# Designing a minibinder against a Simiduia META domain-containing protein

The target was a META domain-containing protein from Simiduia, possibly a single domain of it.

Target sequence: MNQFAKLNVAIVATTTLYACSNTGGFSDMAMNVASSYIGQYQVTEIEGEAIVADSKPELSLNDDGTLTGNTGCNNFSGKYEWVGTALSIGEMATTRKMCAPALIGQEQKILGALASVKNAKLEGLDIVLIDEHNNPLIRAAKSNE

Starting binder sequence: DEEYREYLYYYFKRLIYRLGDEYGYNGDYESYYIIWELYKELISYFPEFNDENDDEDEYVEVR

Structure prediction before any mutation:
Amino acid sequence: MNQFAKLNVAIVATTTLYACSNTGGFSDMAMNVASSYIGQYQVTEIEGEAIVADSKPELSLNDDGTLTGNTGCNNFSGKYEWVGTALSIGEMATTRKMCAPALIGQEQKILGALASVKNAKLEGLDIVLIDEHNNPLIRAAKSNE
Amino acid sequence: DEEYREYLYYYFKRLIYRLGDEYGYNGDYESYYIIWELYKELISYFPEFNDENDDEDEYVEVR
């Protein structure tokens, strides 16, 4: 099974599908934006502060419209959608595990930051979730898996 | 005996989880620290029942 040859052909076809021809603009742009961000990320910073050592918080923007992850303590889940080029994140839910105080503190910072997200940008392989004033809320690095 | 220890473990675990949840999500970290210390004592006193997989996937809405 020659996946690399198929990948090369798919890349060309994908570029054609993503071309910004006059295909209606708004819905095609939203699909391209959503497609670019889908993936799994490991959180590296929360409002400019480093994560708790060895905690491994993560988030995933899934192609089914869910935002899922782990705070370093509890798992979380919620819905996200693109409104034009802006990112809207709905109400989050978490599991209810007891963790050390530092991890509970980090959890509150992550969930509070997610509640303030209004947009996102890609910086290399990093996603940066930002508020309505372009202040960075969460930085996370794309996971290989 | 074993039944008595099991009853006490789950009784105290439920209480500790309720209080920890209240203080943790309300941001009362001083109180949460106390409950966390009690949780560690519970685990230490009842090592035969500590199963980290018992704390299941019930999701609770977050503010």

All structures and outcomes described here were predicted by a model, and none was tested in an experiment.

## Step 1: Y17K

The substitution Y17K, in the binder's first helix, was computed to be neutral, so the starting design remained the current lead. Y17 had rested against target M98, whereas the lysine hydrogen-bonded to the backbone of target R96, and binder I35 came into contact with M98. The gains may have offset the loss.

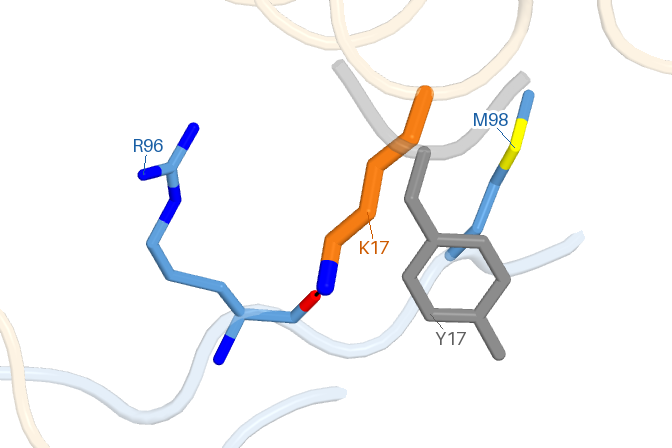
Y17K beside target R96 and M98, with the old side chain in gray, the new one in orange and target residues in blue. The close-ups each come from a single predicted structure, whose polar contacts are dashed; the text counts only contacts that most of the models share.

## Step 2: E56K and Y59F

Pairing E56K in a binder loop with Y59F in its strand made no appreciable computed difference, and neither was kept. E56 had only grazed target T95, and the lysine found no lasting partner. F59 covered the same target strand residues as the tyrosine: N75, F76, S77, A93, T94 and T95. This suggested that the ring mattered more than its hydroxyl.

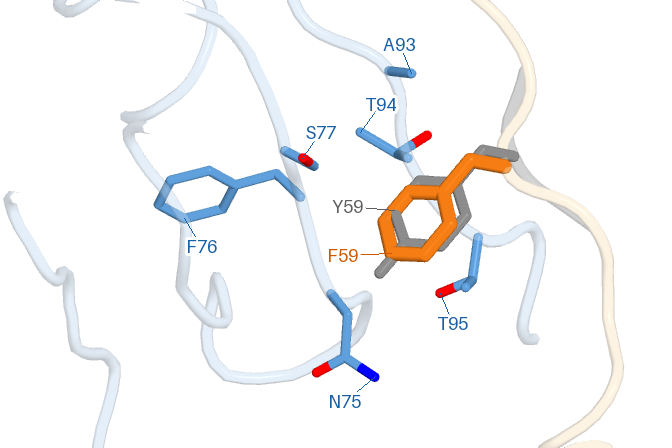
Y59F with target N75, F76, S77, A93, T94 and T95.

## Step 3: D21I and V60E

D21I in the first helix, combined with V60E in the strand, was computed to be unfavorable and was discarded. Binder D21 had formed a salt bridge with target R96, while V60 lay against that arginine and shared a backbone hydrogen bond with target T94. The variant could not be placed reliably on the target. Losing the salt bridge or the strand-favoring valine could each have hurt, but their effects were not separated.

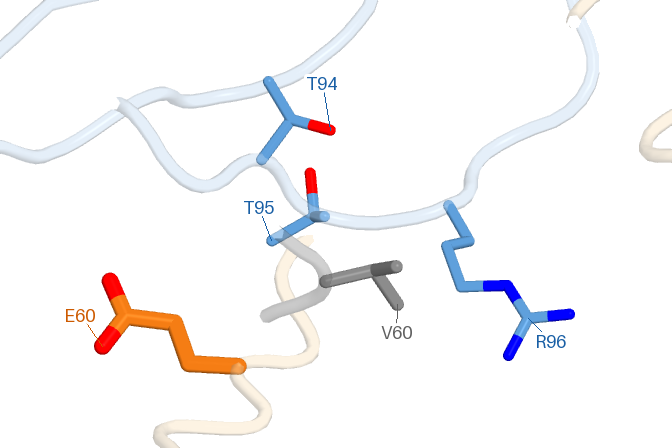
V60E, overlaid on the earlier design's pose, with target T94, T95 and R96.

## Step 4: Y59R

An unfavorable result was computed for Y59R, leaving the current lead unchanged. The tyrosine had spanned target N75 to S77 and A93 to T95, and with arginine no dependable binding arrangement was predicted. This uncharged patch probably suited a flat aromatic ring better than a flexible, charged chain.

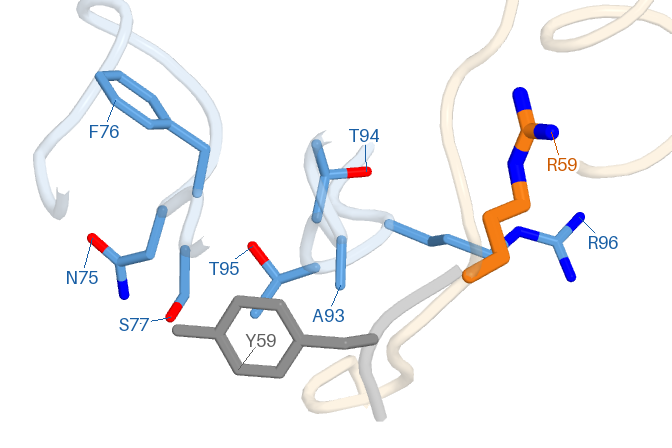
Y59R with target N75 to S77 and A93 to R96.

## Step 5: D55G and Y59W

Together, D55G in the loop and Y59W in the strand were computed to be favorable, and this variant became the current lead. D55 had lacked a stable partner, but G55 made a backbone-to-backbone hydrogen bond with target R96. W59 covered the same patch as the tyrosine with a larger ring system. Binder E56 gained a salt bridge with target K97, and binder E58 settled against R96 and bonded to its backbone, while binder D21 lost its salt bridge to R96.

Glycine permits backbone angles that other residues resist, which may have let the acidic loop lie along this basic stretch. Neither substitution was tried alone, so neither could be given the credit.

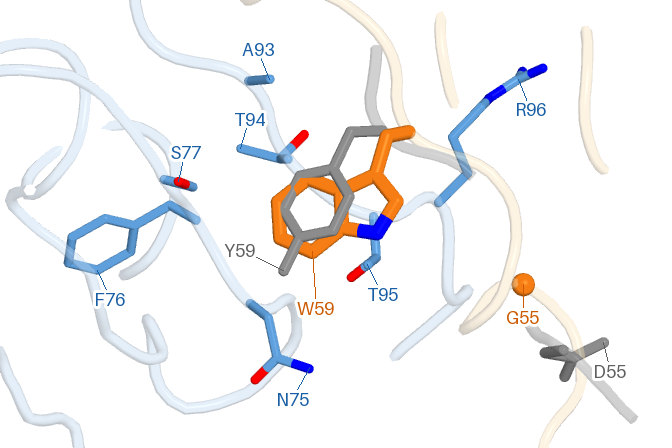
Y59W and D55G with target N75 to S77 and A93 to R96.

## Step 6: E56R

Reversing a loop charge with E56R was computed to be unfavorable, and glutamate stayed. The salt bridge to target K97 disappeared, and the new arginine lay against the similarly charged target R96. Binder E58 also lost its packing, backbone bond and salt bridge with R96, although binder V62 gained contact with target T94. Repulsion probably disturbed the loop. Lysine had been tolerated here in step 2, but that was before the loop engaged these basic residues.

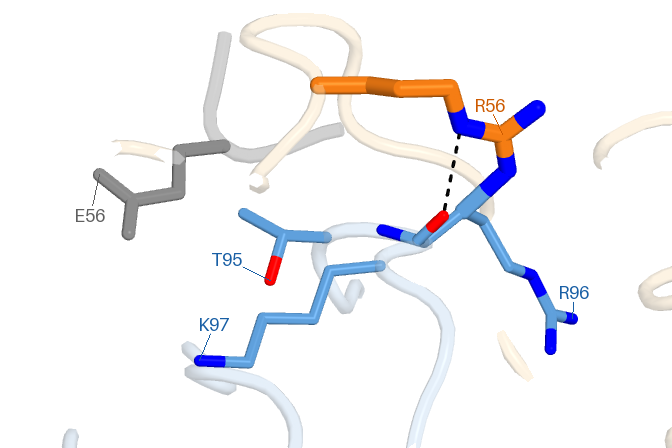
E56R with target T95, R96 and K97.

## Step 7: Y17F

Y17F was computed to be neutral and was not adopted. Phenylalanine leaned on target M98 just as tyrosine had, so the hydroxyl appeared dispensable.

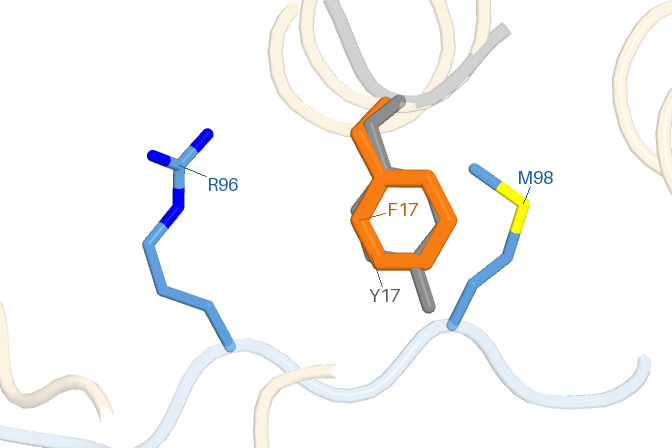
Y17F with target R96 and M98.

## Step 8: N50Y

The loop substitution N50Y was computed to be favorable and joined the current lead. Neither asparagine nor tyrosine touched the target consistently, so the contacts did not explain the gain.

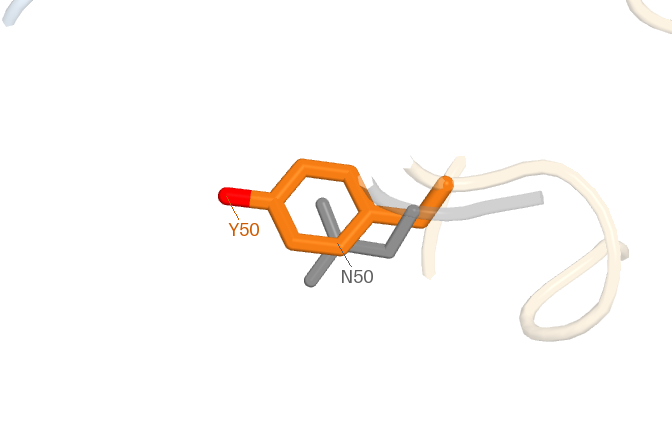
N50Y, with no target residue near enough to be drawn.

## Step 9: G24V

In the first helix, G24V gave a favorable computed result and was carried forward. Glycine had scarcely reached I104 and Q108 on a target helix, whereas valine nestled against both, although binder Y29 lost contact with target G105. The added nonpolar side chain plausibly filled space that glycine had left open.

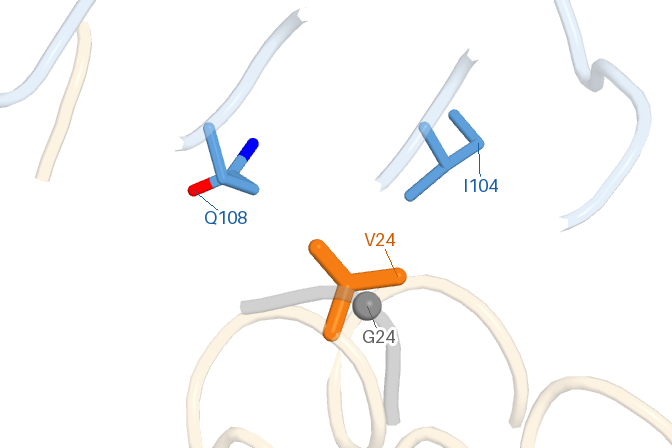
G24V with target I104 and Q108.

## Step 10: Y33E

The prediction hardly moved with Y33E, in the second helix, and tyrosine was retained. Both side chains rested on target P101, suggesting that this contact did not require a ring.

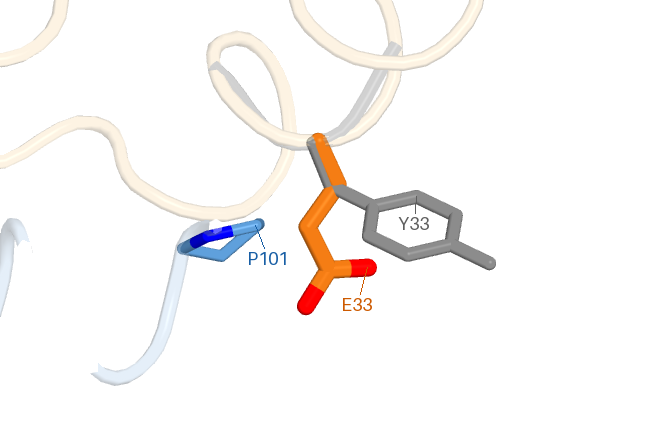
Y33E with target P101.

## Step 11: V62Y

Near the binder's C-terminus, V62Y was computed to be unfavorable and was dropped. Tyrosine preserved the backbone hydrogen bond with target M92 and the packing against target M92 and L111, but lost valine's contact with target A93. A compact, branched side chain seemed to fit this nonpolar site better than a long aromatic one.

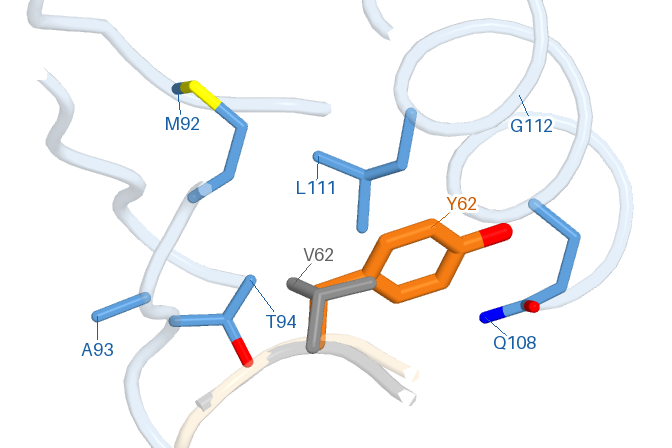
V62Y with target M92, A93, T94, Q108, L111 and G112.

## Step 12: I35Y

The computed effect of I35Y, in the second helix, was unfavorable, so isoleucine remained. Either residue only brushed target M98, and binder Y32 gained contact with that methionine. These small shifts offered no clear reason for the decline.

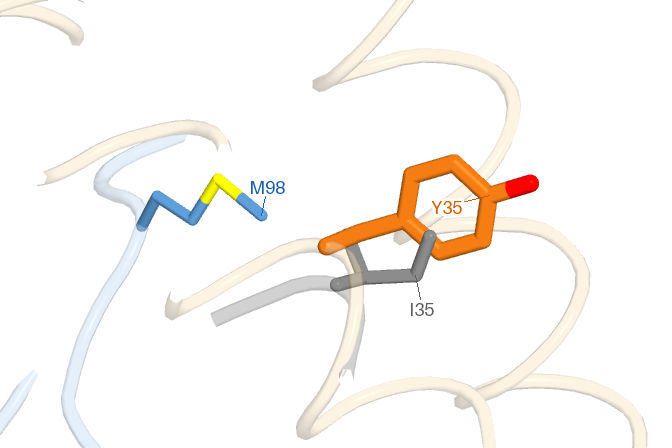
I35Y with target M98.

## Step 13: Y32E

Y32E, also in the second helix, was computed to be strongly unfavorable and was rejected. Y32 had hydrogen-bonded to the backbone of target C99 and pressed against target P101 and I104. Glutamate kept only the P101 contact.

The effects spread: binder I16 lost target M98, and binder V24 lost target I104. A new hydrogen bond from binder Y17 to the target R96 backbone and new packing of binder I35 against M98 did not compensate. The tyrosine probably helped seat both binder helices by combining nonpolar surface with a well-placed hydrogen bond.

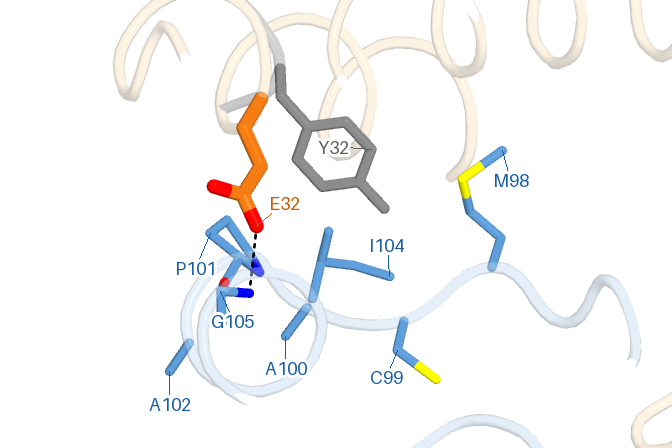
Y32E with target M98 to A102, I104 and G105.

## Step 14: V24I

V24I was computed to be neither favorable nor unfavorable, and valine stayed in the current lead. Isoleucine met the same target residues, I104 and Q108, so valine apparently supplied enough bulk already.

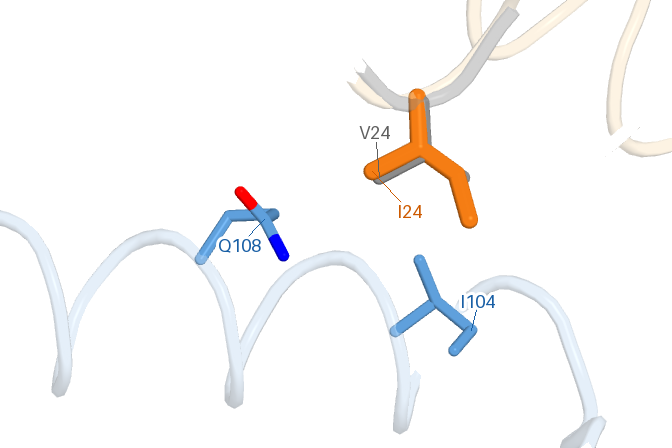
V24I with target I104 and Q108.

## Step 15: Y17E

A neutral outcome was computed for Y17E, which was not kept. Glutamate maintained the tyrosine's contact with target M98, and binder Y32 also reached that methionine. Having accepted lysine, phenylalanine and glutamate, position 17 appeared largely indifferent to charge and aromaticity.

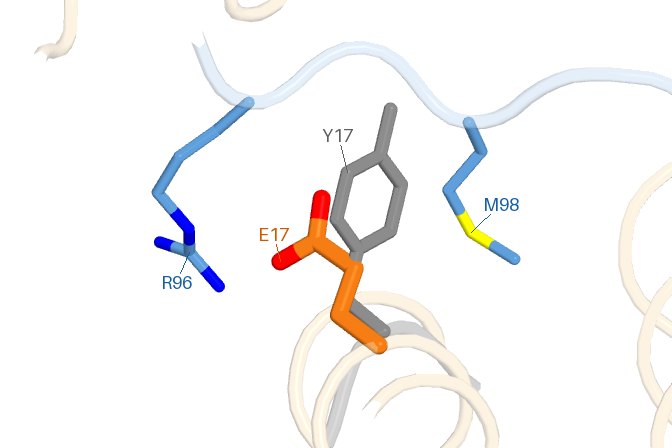
Y17E with target R96 and M98.

## Step 16: Y32D

With Y32D, the computed result was strongly unfavorable, and the current lead stood. Aspartate touched target P101 but lost the hydrogen bond to target C99 and the packing against target I104, while binder I16 again lost target M98. New contacts from binder V24, Y29 and I35 to target Q108, P101 and M98, respectively, did not make up for this. Both acidic replacements presumably lacked the reach, ring surface and hydrogen-bond donor of tyrosine.

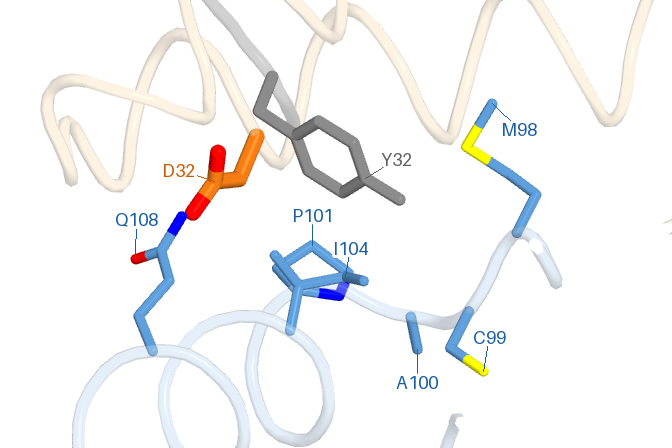
Y32D with target M98 to P101, I104 and Q108.

## Step 17: E58D and E61P

E58D in the loop and E61P in the strand were jointly computed to be neutral, and neither was carried forward. Although shorter, aspartate preserved the backbone bond, packing and salt bridge with target R96. Proline removed a negative charge near target E91 but only skimmed target M92 and A93. Both substitutions may have been harmless, or their effects may have cancelled.

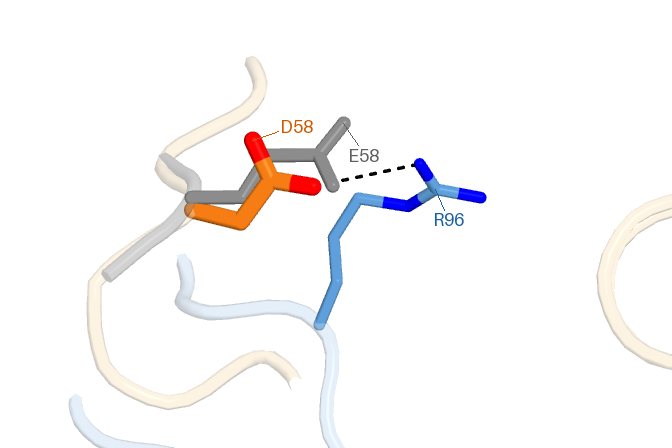
E58D with target R96.

## Step 18: E61T

E61T left the prediction essentially unchanged and was not adopted. Threonine lay against target E91, where glutamate had placed a like charge close by. As in step 17, removing that charge brought no gain, which suggested that the repulsion cost little.

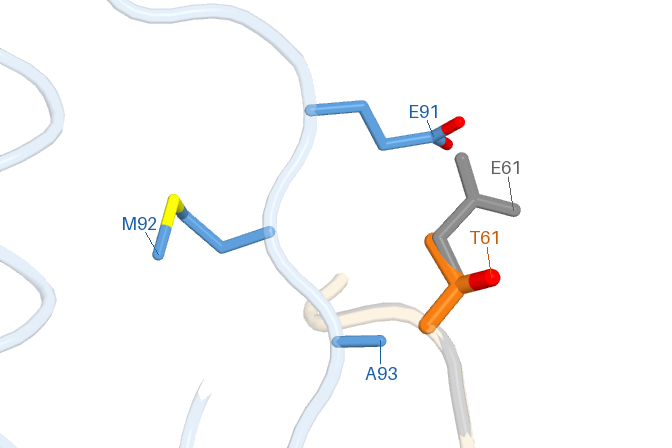
E61T with target E91, M92 and A93.

## The resulting design and what the target wanted

The best design overall came from step 9 and carried G24V, N50Y, D55G and Y59W. It was computed to be far more favorable than the start, with a confidently predicted interface.

Final binder sequence: DEEYREYLYYYFKRLIYRLGDEYVYNGDYESYYIIWELYKELISYFPEFYDENDGEDEWVEVR

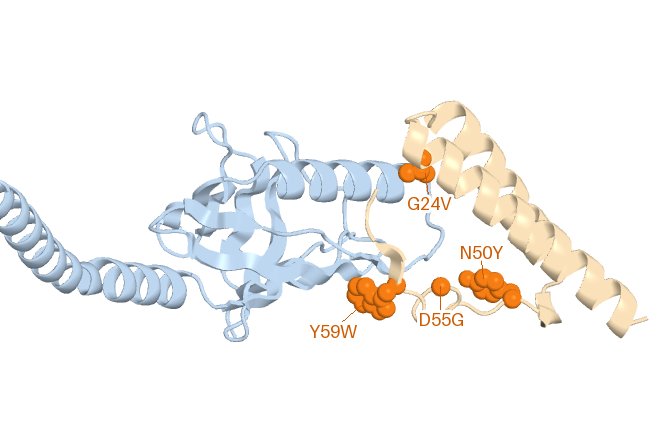
The whole final complex, with the target in pale blue, the binder in pale orange and side chains that differ from the start as orange spheres.

On the binder's helices, the predictions favored tyrosine at position 32, bonded to the target C99 backbone and set against target P101 and I104. They also favored valine or isoleucine at position 24, facing target I104 and Q108. Binder I16, W36 and Y39 helped cover target M98 but were never varied, while positions 17 and 33 tolerated charged residues.

Along the binder's loop and strand, the predictions favored backbone hydrogen bonds to target M92, T94 and R96, with acidic residues at positions 56 and 58 meeting target K97 and R96. Position 59 called for an aromatic ring, and tryptophan there together with glycine at 55 fared best. Valine suited position 62, position 61 was permissive, and tyrosine at 50 helped for no evident reason.

The predictions argued most strongly against an acidic residue at binder position 32. They also disfavored arginine at 56 or 59, tyrosine at 35 or 62, and the combination of D21I with V60E.